# Redesigning an antibody against a YdeI/OmpD-associated protein

The starting design is an antibody Fv, a pair of heavy and light variable domains, facing a YdeI/OmpD-associated family protein from Bacteroidota.

Target: MKKSFIGEVTLHNSNLWGGHIKVPYEIAQFYSQKKVKRFICLLQKEIKINCAILSDGKGPFILINKEINKKLKKNIDETVLVELSPDDSKYGMEMPIEFEQCLMEDEAAYKFFENLSPGKQRNLIHLVLKIKNSDIRIRRSLSIIEHLNREQGELDFVKLNEVIKEFNQRFKIN

Starting design: VH: EVQLVQSGAEVKKPGSSVKVSCKASGYSFRNDDIHWVRQAPGQSLEWIGYINAFFGLTDYNQKFKNRATLTVDNPTNTAYMELSSLRSEDTAFYYCVNFKNPYDYWGQGTLVTVSS VL: DIQLTQSPSTLSASVGDRVTITCRASESSSSDGKSWVTWFQQKPGKAPKLLMYANDKLASGVPSRFSGSGSGTEFTLTISSLQPDDFATYYCQQETLDGYSFGQGTKVEVK

Predicted structure:
Amino acid sequence: MKKSFIGEVTLHNSNLWGGHIKVPYEIAQFYSQKKVKRFICLLQKEIKINCAILSDGKGPFILINKEINKKLKKNIDETVLVELSPDDSKYGMEMPIEFEQCLMEDEAAYKFFENLSPGKQRNLIHLVLKIKNSDIRIRRSLSIIEHLNREQGELDFVKLNEVIKEFNQRFKIN
Amino acid sequence: EVQLVQSGAEVKKPGSSVKVSCKASGYSFRNDDIHWVRQAPGQSLEWIGYINAFFGLTDYNQKFKNRATLTVDNPTNTAYMELSSLRSEDTAFYYCVNFKNPYDYWGQGTLVTVSS
Amino acid sequence: DIQLTQSPSTLSASVGDRVTITCRASESSSSDGKSWVTWFQQKPGKAPKLLMYANDKLASGVPSRFSGSGSGTEFTLTISSLQPDDFATYYCQQETLDGYSFGQGTKVEVK
Repeated sequence: MKKSFIGEVTLHNSNLWGGHIKVPYEIAQFYSQKKVKRFICLLQKEIKINCAILSDGKGPFILINKEINKKLKKNIDETVLVELSPDDSKYGMEMPIEFEQCLMEDEAAYKFFENLSPGKQRNLIHLVLKIKNSDIRIRRSLSIIEHLNREQGELDFVKLNEVIKEFNQRFKIN
Repeated sequence: EVQLVQSGAEVKKPGSSVKVSCKASGYSFRNDDIHWVRQAPGQSLEWIGYINAFFGLTDYNQKFKNRATLTVDNPTNTAYMELSSLRSEDTAFYYCVNFKNPYDYWGQGTLVTVSS
Repeated sequence: DIQLTQSPSTLSASVGDRVTITCRASESSSSDGKSWVTWFQQKPGKAPKLLMYANDKLASGVPSRFSGSGSGTEFTLTISSLQPDDFATYYCQQETLDGYSFGQGTKVEVK
């Protein structure tokens, strides 16, 4: 469901935001009818951002900040090539395979995790993602799962930290 | 008595940054989420993001993700919201909030005015 | 992201009136059919205050004349007999994949 278009960089209806890129109405309507809310946006075939299609009563648009504008090296009313594709990630961010695999092997913990609010799901995913080493990611994932099982789905970061410490001592990786 | 006490009003020029503080008293953030919500005069509420005090874990409204930075200083029991690249549309009351059913705690609000 | 639209935007009422405020989501916030709304009350010059959560549960200290209902994409807040303290602006809110969305508000003012 990838769509490409040439977008015009303009100011939002005020004279103060960084920029926005107008989205053709038919493209916004296509994604709205497919219930796609989140996107990977590739600008000029080189700058990748995560975005949403917004509306302000004057038509659909994508916001870009000053930093992205600077990278684009475009002035107001100049055009950029835009490629949109659905960001169909279940949690609104990359799910590490280590965490997903650990969850898939524990049905109870998976159900507890799925019942957490989206923000809390992303917080736990971040706790795994910030680790580079795959074995340490697995240990962290198992600590999260143990906590959810111990607390019957109640997320408590103080208690989670105690499980993390416990597992770090029991399953040293060096 | 539980209170969230915010820093005073700010007047800023477009393109600058603002950092609003939120200090809890009678209560420790320790394990709570501290949310930030703004309200332009005469307008609705708009969620900016939250930070978990224990791990410093954040979640942001995509609209603000590239401009807002949330932090917590646990020793002083103070949360901070920094908003960069200010525009006049950022003129609003900024609230820190602890959403904790069946109660909530709101700071008194901080008016940030952005004018040239 | 999910858009919350409240109706009416402004409502004139008298003490004793039954008041109903509607909050409509552009789509359901959950794929399993469980959708929850939170209601806030705000008086001029004050921060908002939690009124109801989980569609129909009263916040602490909120009088029983307030009630809530709804499911899917349509939710209501009802004040069975409006009191002077109830003249305020009311906001619905949902937590979604993209965070928290608020309705545009409904101002309940004296007729």

Numbering is sequential along each chain. Binder residues are marked heavy or light; the rest are the target's. All structures and binding outcomes here are computed, not measured.

Heavy CDR-H2 lies against target helices, with heavy Phe54, Phe55 and Leu57 together covering Leu127, Phe157 and Val158. Heavy Asn31 hydrogen-bonds to Asp156, while light CDR-L3 reaches Tyr91, Ser117 and Arg122. Each round alters the baseline, the best design so far.

## Round 1: heavy p.Phe55Leu + p.Thr58His, light p.Glu27Gln

What follows from changing CDR-H2 and neutralizing a CDR-L1 acid?

Prediction: Binding is far worse, and the baseline stands. The variant cannot be placed reliably. Heavy Phe55 had covered Leu127, Phe157 and Asn161, heavy Thr58's backbone bonded to Asn123, and light Glu27 had no stable partner. Leucine may underfill that greasy patch, but no change is isolated.

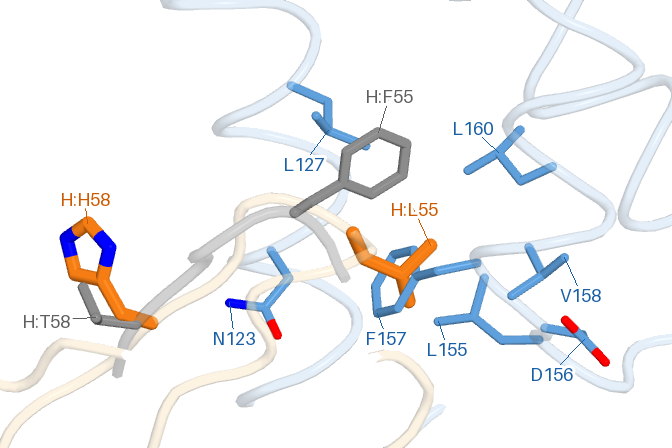
Heavy p.Phe55Leu + p.Thr58His overlaid on the earlier pose near Asn123, Leu127 and Phe157, with old side chains gray, new ones orange and target residues blue. Here and below, any dashes link polar atoms that lie close in one sampled model; the text follows the consensus of the predictions, so the two can differ.

## Round 2: light p.Asp32Arg

What does reversing a CDR-L1 charge do?

Prediction: It boosts binding and becomes the baseline. The aspartate had no lasting contact; arginine grazes Glu114, Leu116, Pro118 and Gln121. Removing negative charge near Glu114 plausibly helps.

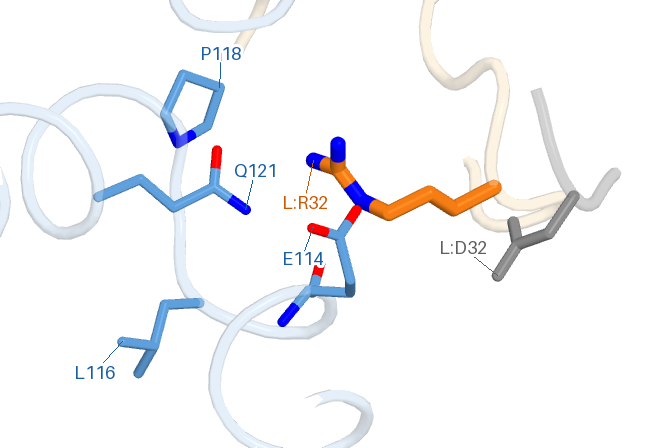
Light p.Asp32Arg beside Glu114, Leu116, Pro118 and Gln121.

## Round 3: heavy p.Tyr50Leu + light p.Asp98Asn

How does the design fare without a CDR-H2 ring and a CDR-L3 charge?

Prediction: It binds far worse and is dropped. No dependable pose emerges. Leucine cannot reproduce heavy Tyr50's hydrogen bonds to Asn123 and the Gly119 backbone, nor asparagine light Asp98's salt bridge to Arg38. Either loss could contribute.

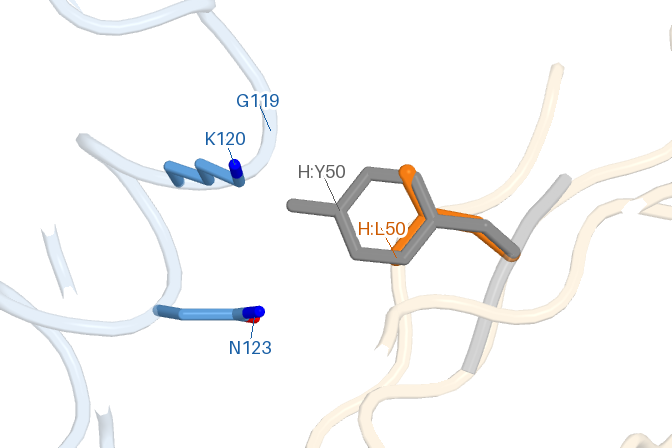
Heavy p.Tyr50Leu near Gly119, Lys120 and Asn123.

## Round 4: heavy p.Phe55Trp + p.Leu57His, light p.Glu95Asp

What about bulkier CDR-H2 residues and a shorter CDR-L3 acid?

Prediction: This is a much poorer binder, so the baseline stays. Heavy Trp55 and His57 both lose their predecessors' contact with Phe157. The histidine bonds to Asn123 and light Asp95 pairs with Arg122, but the pose shifts, breaking heavy Asn31's bond to Asp156. New polar links apparently fail to compensate.

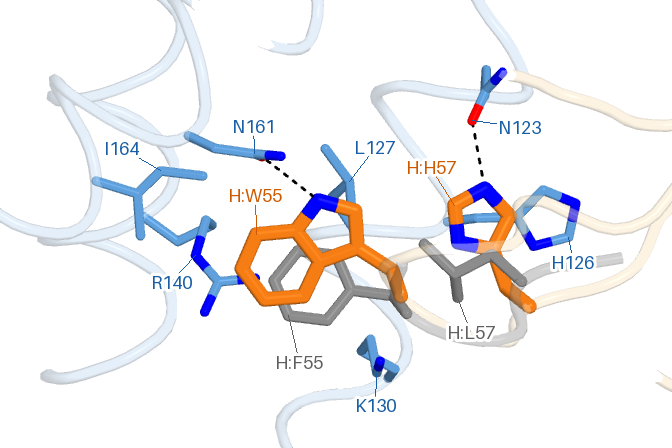
Heavy p.Phe55Trp + p.Leu57His among Asn123, His126, Leu127 and Asn161.

## Round 5: heavy p.Asp59Tyr

How does an aromatic compare with this CDR-H2 acid?

Prediction: It diminishes binding and is set aside. The salt bridge to Arg122 gives way to contact with that residue and hydrogen bonds to its backbone and His126. The binder moves, and heavy Asp33 loses its bridge to Lys120. In this setting, the trade seems unfavorable.

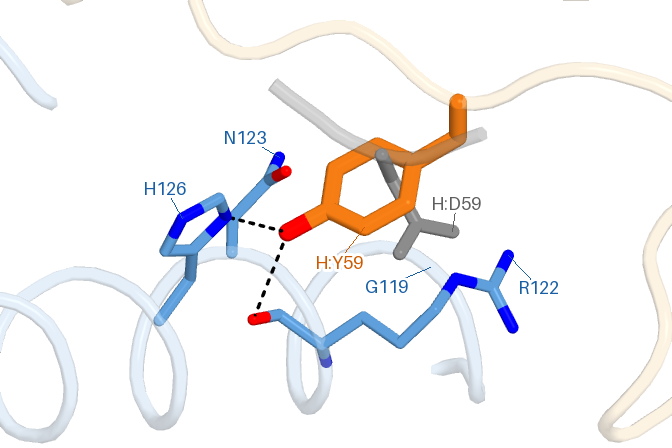
Heavy p.Asp59Tyr beside Arg122 and His126.

## Round 6: heavy p.Asn52Gln + p.Asp59Tyr, light p.Leu97Val

What happens when that tyrosine has company?

Prediction: The trio binds better and becomes the baseline. In a shifted pose, the longer heavy Gln52 adds Asn123 to its Phe157 contact, and heavy Tyr59 rests against Arg122. Light position 97 exchanges Pro118 for Tyr91 and Gly92, keeping its backbone bond to Arg122. Since tyrosine alone did worse, one or both companions probably make the difference.

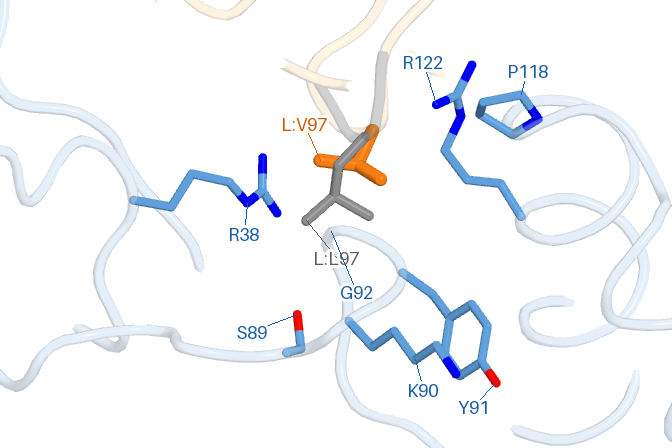
Light p.Leu97Val near Tyr91, Gly92, Pro118 and Arg122.

## Round 7: heavy p.Tyr50Asp

What if a short acid replaces this CDR-H2 ring?

Prediction: Binding is about unchanged, and the baseline keeps its tyrosine. Hydrogen bonds to Gly119, Arg122 and Asn123 vanish, and aspartate finds no regular partner. The contacts do not explain this tolerance.

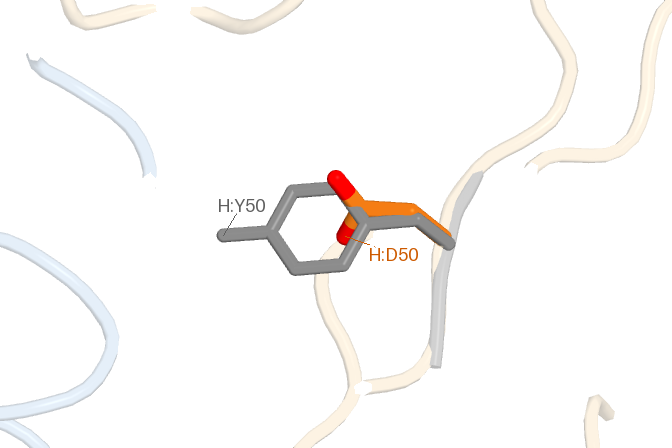
Heavy p.Tyr50Asp, with no target residue close enough to draw.

## Round 8: light p.Lys34Asn + p.Val97Ile + p.Asp98Thr

What comes of removing two light-chain charges and enlarging a valine?

Prediction: The result is a poorer binder and is discarded. Light Ile97 adds contact with Ser89, but light Thr98 forfeits the Arg38 salt bridge and only brushes Arg122. Light position 34 loses its faint contact with Asn115. The cost cannot be assigned to one change.

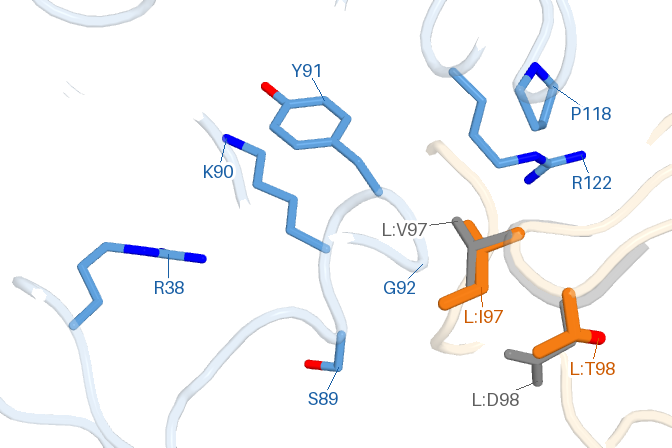
Light p.Val97Ile + p.Asp98Thr near Arg38, Ser89, Tyr91 and Arg122.

## Round 9: heavy p.Arg30Phe + p.Asn31His, light p.Asp98Glu

How do rings in CDR-H1 combine with a longer CDR-L3 acid?

Prediction: They sharply diminish binding, leaving the baseline in place. The pose is too uncertain to read. Previously, heavy Arg30 skimmed Val158, heavy Asn31 bonded to Asp156 and the Phe157 backbone, and light Asp98 paired with Arg38. Histidine may fit the asparagine's site badly, though it is not tested alone.

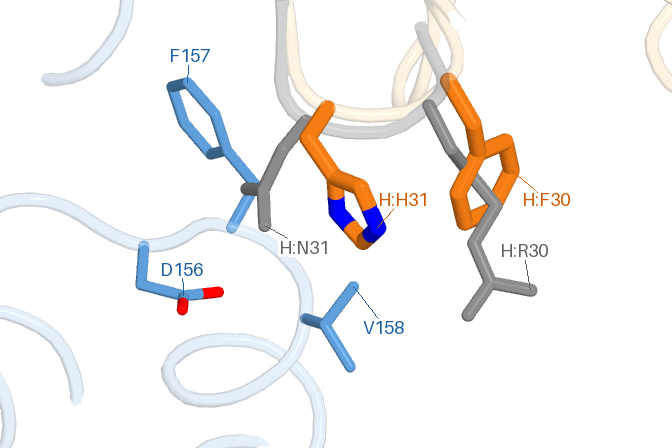
Heavy p.Arg30Phe + p.Asn31His near Asp156, Phe157 and Val158.

## Round 10: heavy p.Thr58Pro + light p.Val97Thr

What do a stiffer CDR-H2 and a more polar CDR-L3 bring?

Prediction: The pair binds worse and is not kept. Heavy Pro58's backbone bonds to His126, which threonine only grazed. Light Thr97, similar to valine in shape but polar, leaves Tyr91 and Gly92, and light Trp36 loses Leu116, Ser117 and Pro118. Reduced nonpolar contact may be responsible.

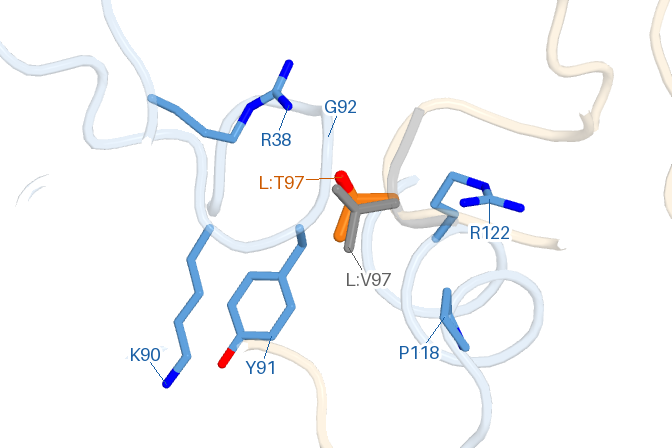
Light p.Val97Thr near Tyr91, Gly92 and Arg122.

## Round 11: heavy p.Phe54Leu + light p.Arg32Asn

What follows from smaller side chains in CDR-H2 and CDR-L1?

Prediction: Together they boost binding and form the new baseline. Heavy Leu54 retains the ring's contacts with Phe157, Val158 and Asn161. Light Asn32 gives up a salt bridge to Glu114 but bonds to Asn115 and removes a positive charge near Lys90, perhaps easing repulsion. Light Asp98's Arg38 bridge also disappears, suggesting it is dispensable.

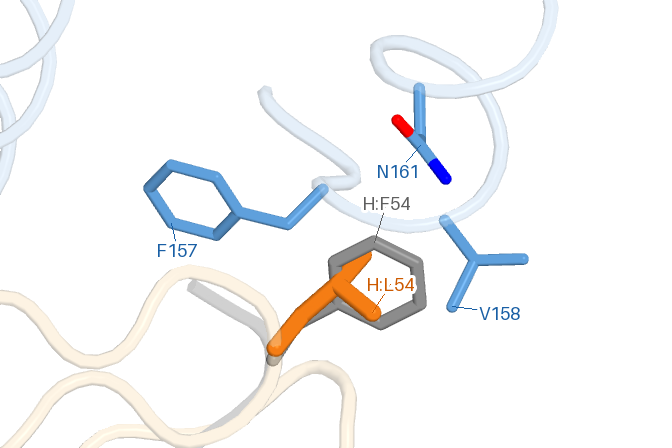
Heavy p.Phe54Leu against Phe157, Val158 and Asn161.

## Round 12: heavy p.Phe55Arg, light p.Ser31Ala + p.Val97Ala

How does a CDR-H2 charge fare alongside two light-chain alanines?

Prediction: Binding is greatly diminished, and the baseline holds. No trustworthy placement results. Arginine is chemically ill suited to heavy Phe55's site among Leu127, Phe157 and Ile164. The alanines may also weaken light Ser31's contact with Pro118 and light Val97's with Tyr91.

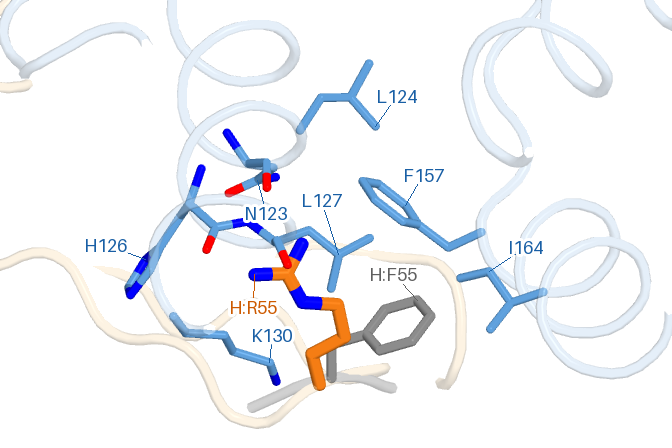
Heavy p.Phe55Arg overlaid on the earlier pose near Leu127, Phe157 and Ile164.

## Round 13: heavy p.Asn31Glu

What does an acid do at this CDR-H1 position?

Prediction: It makes a poorer binder, so asparagine stays. Glutamate still touches Val158 but loses the hydrogen bonds to Asp156 and the Phe157 backbone. It lacks asparagine's side-chain donor and probably repels Asp156.

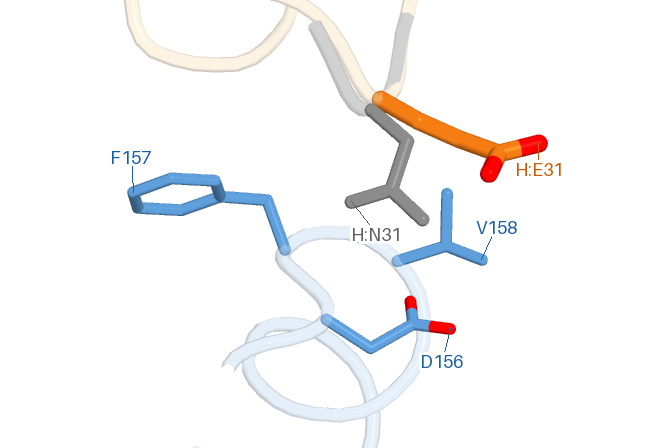
Heavy p.Asn31Glu beside Asp156, Phe157 and Val158.

## Round 14: heavy p.Leu54Tyr + light p.Trp36Leu

What if CDR-H2 gains an aromatic while CDR-L1 loses one?

Prediction: The variant binds much worse and is dropped. Heavy Tyr54 keeps leucine's contacts and adds a hydrogen bond to Asn161. Light Leu36 loses tryptophan's hold on Leu116, Ser117 and Pro118. That missing broad surface is the likelier cause, although the changes are not separated.

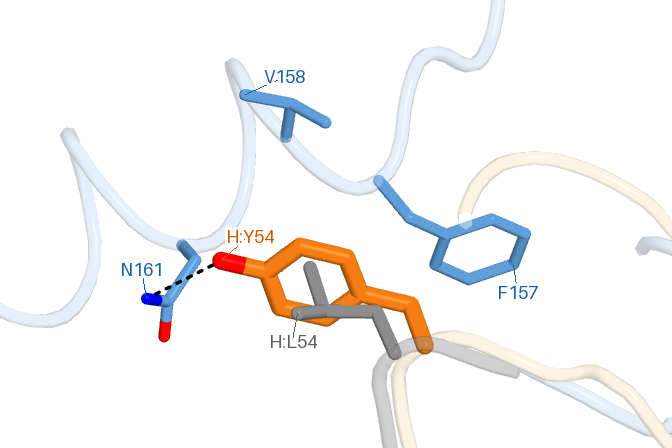
Heavy p.Leu54Tyr against Phe157, Val158 and Asn161.

## Round 15: heavy p.Leu57Tyr + light p.Glu95Asp

How does a CDR-H2 ring pair with a shortened CDR-L3 acid?

Prediction: Binding is worse, and the baseline remains. Heavy Tyr57 trades Leu127 for Arg122 as the pose shifts. Light Asp95 bonds to Ser117 but loses glutamate's salt bridge to Arg122, and light Val97's backbone bond there breaks too. Aspartate formed that bridge in round 4, so length alone is an incomplete explanation.

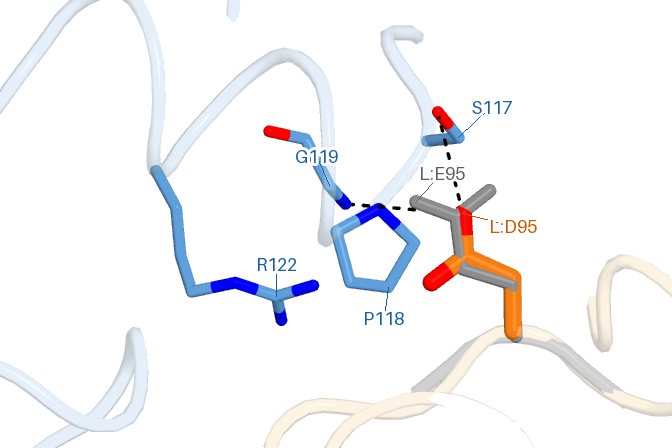
Light p.Glu95Asp near Ser117, Pro118, Gly119 and Arg122.

## The resulting design

The best design, from round 11, carries heavy p.Asn52Gln + p.Phe54Leu + p.Asp59Tyr and light p.Asp32Asn + p.Leu97Val. It is predicted to bind far better than the start, with a confidently modelled interface.

Final design: VH: EVQLVQSGAEVKKPGSSVKVSCKASGYSFRNDDIHWVRQAPGQSLEWIGYIQALFGLTYYNQKFKNRATLTVDNPTNTAYMELSSLRSEDTAFYYCVNFKNPYDYWGQGTLVTVSS VL: DIQLTQSPSTLSASVGDRVTITCRASESSSSNGKSWVTWFQQKPGKAPKLLMYANDKLASGVPSRFSGSGSGTEFTLTISSLQPDDFATYYCQQETVDGYSFGQGTKVEVK

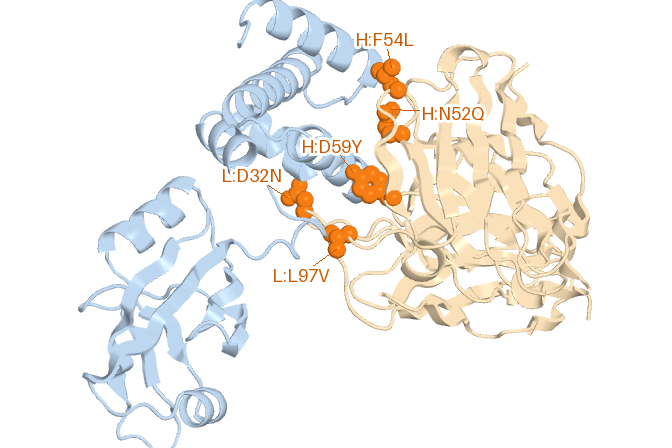
The final complex, target pale blue and binder pale orange, with side chains that differ from the start as orange spheres.

## What this target wants

The predictions favor nonpolar cover over Leu127, Phe157, Val158 and Ile164, supplied by heavy Leu54, Phe55 and Leu57. Every variant replacing heavy Phe55 fares far worse, though always with other changes. Near Asp156, they favor a neutral hydrogen-bond donor, heavy Asn31.

On the light side, they favor broad Trp36 over Leu116 to Pro118, compact Val97 against Tyr91, and neutral, polar Asn32 beside Glu114 and Asn115. Arg122 is held by light Glu95, the CDR-L3 backbone and heavy Tyr59, which is favored only in combination, alongside heavy Gln52 and light Val97. Heavy Tyr50 appears replaceable, at least by aspartate.

The predictions argue against acids at heavy 31 or light 32 and, more tentatively, against giving up nonpolar contact for extra hydrogen bonds.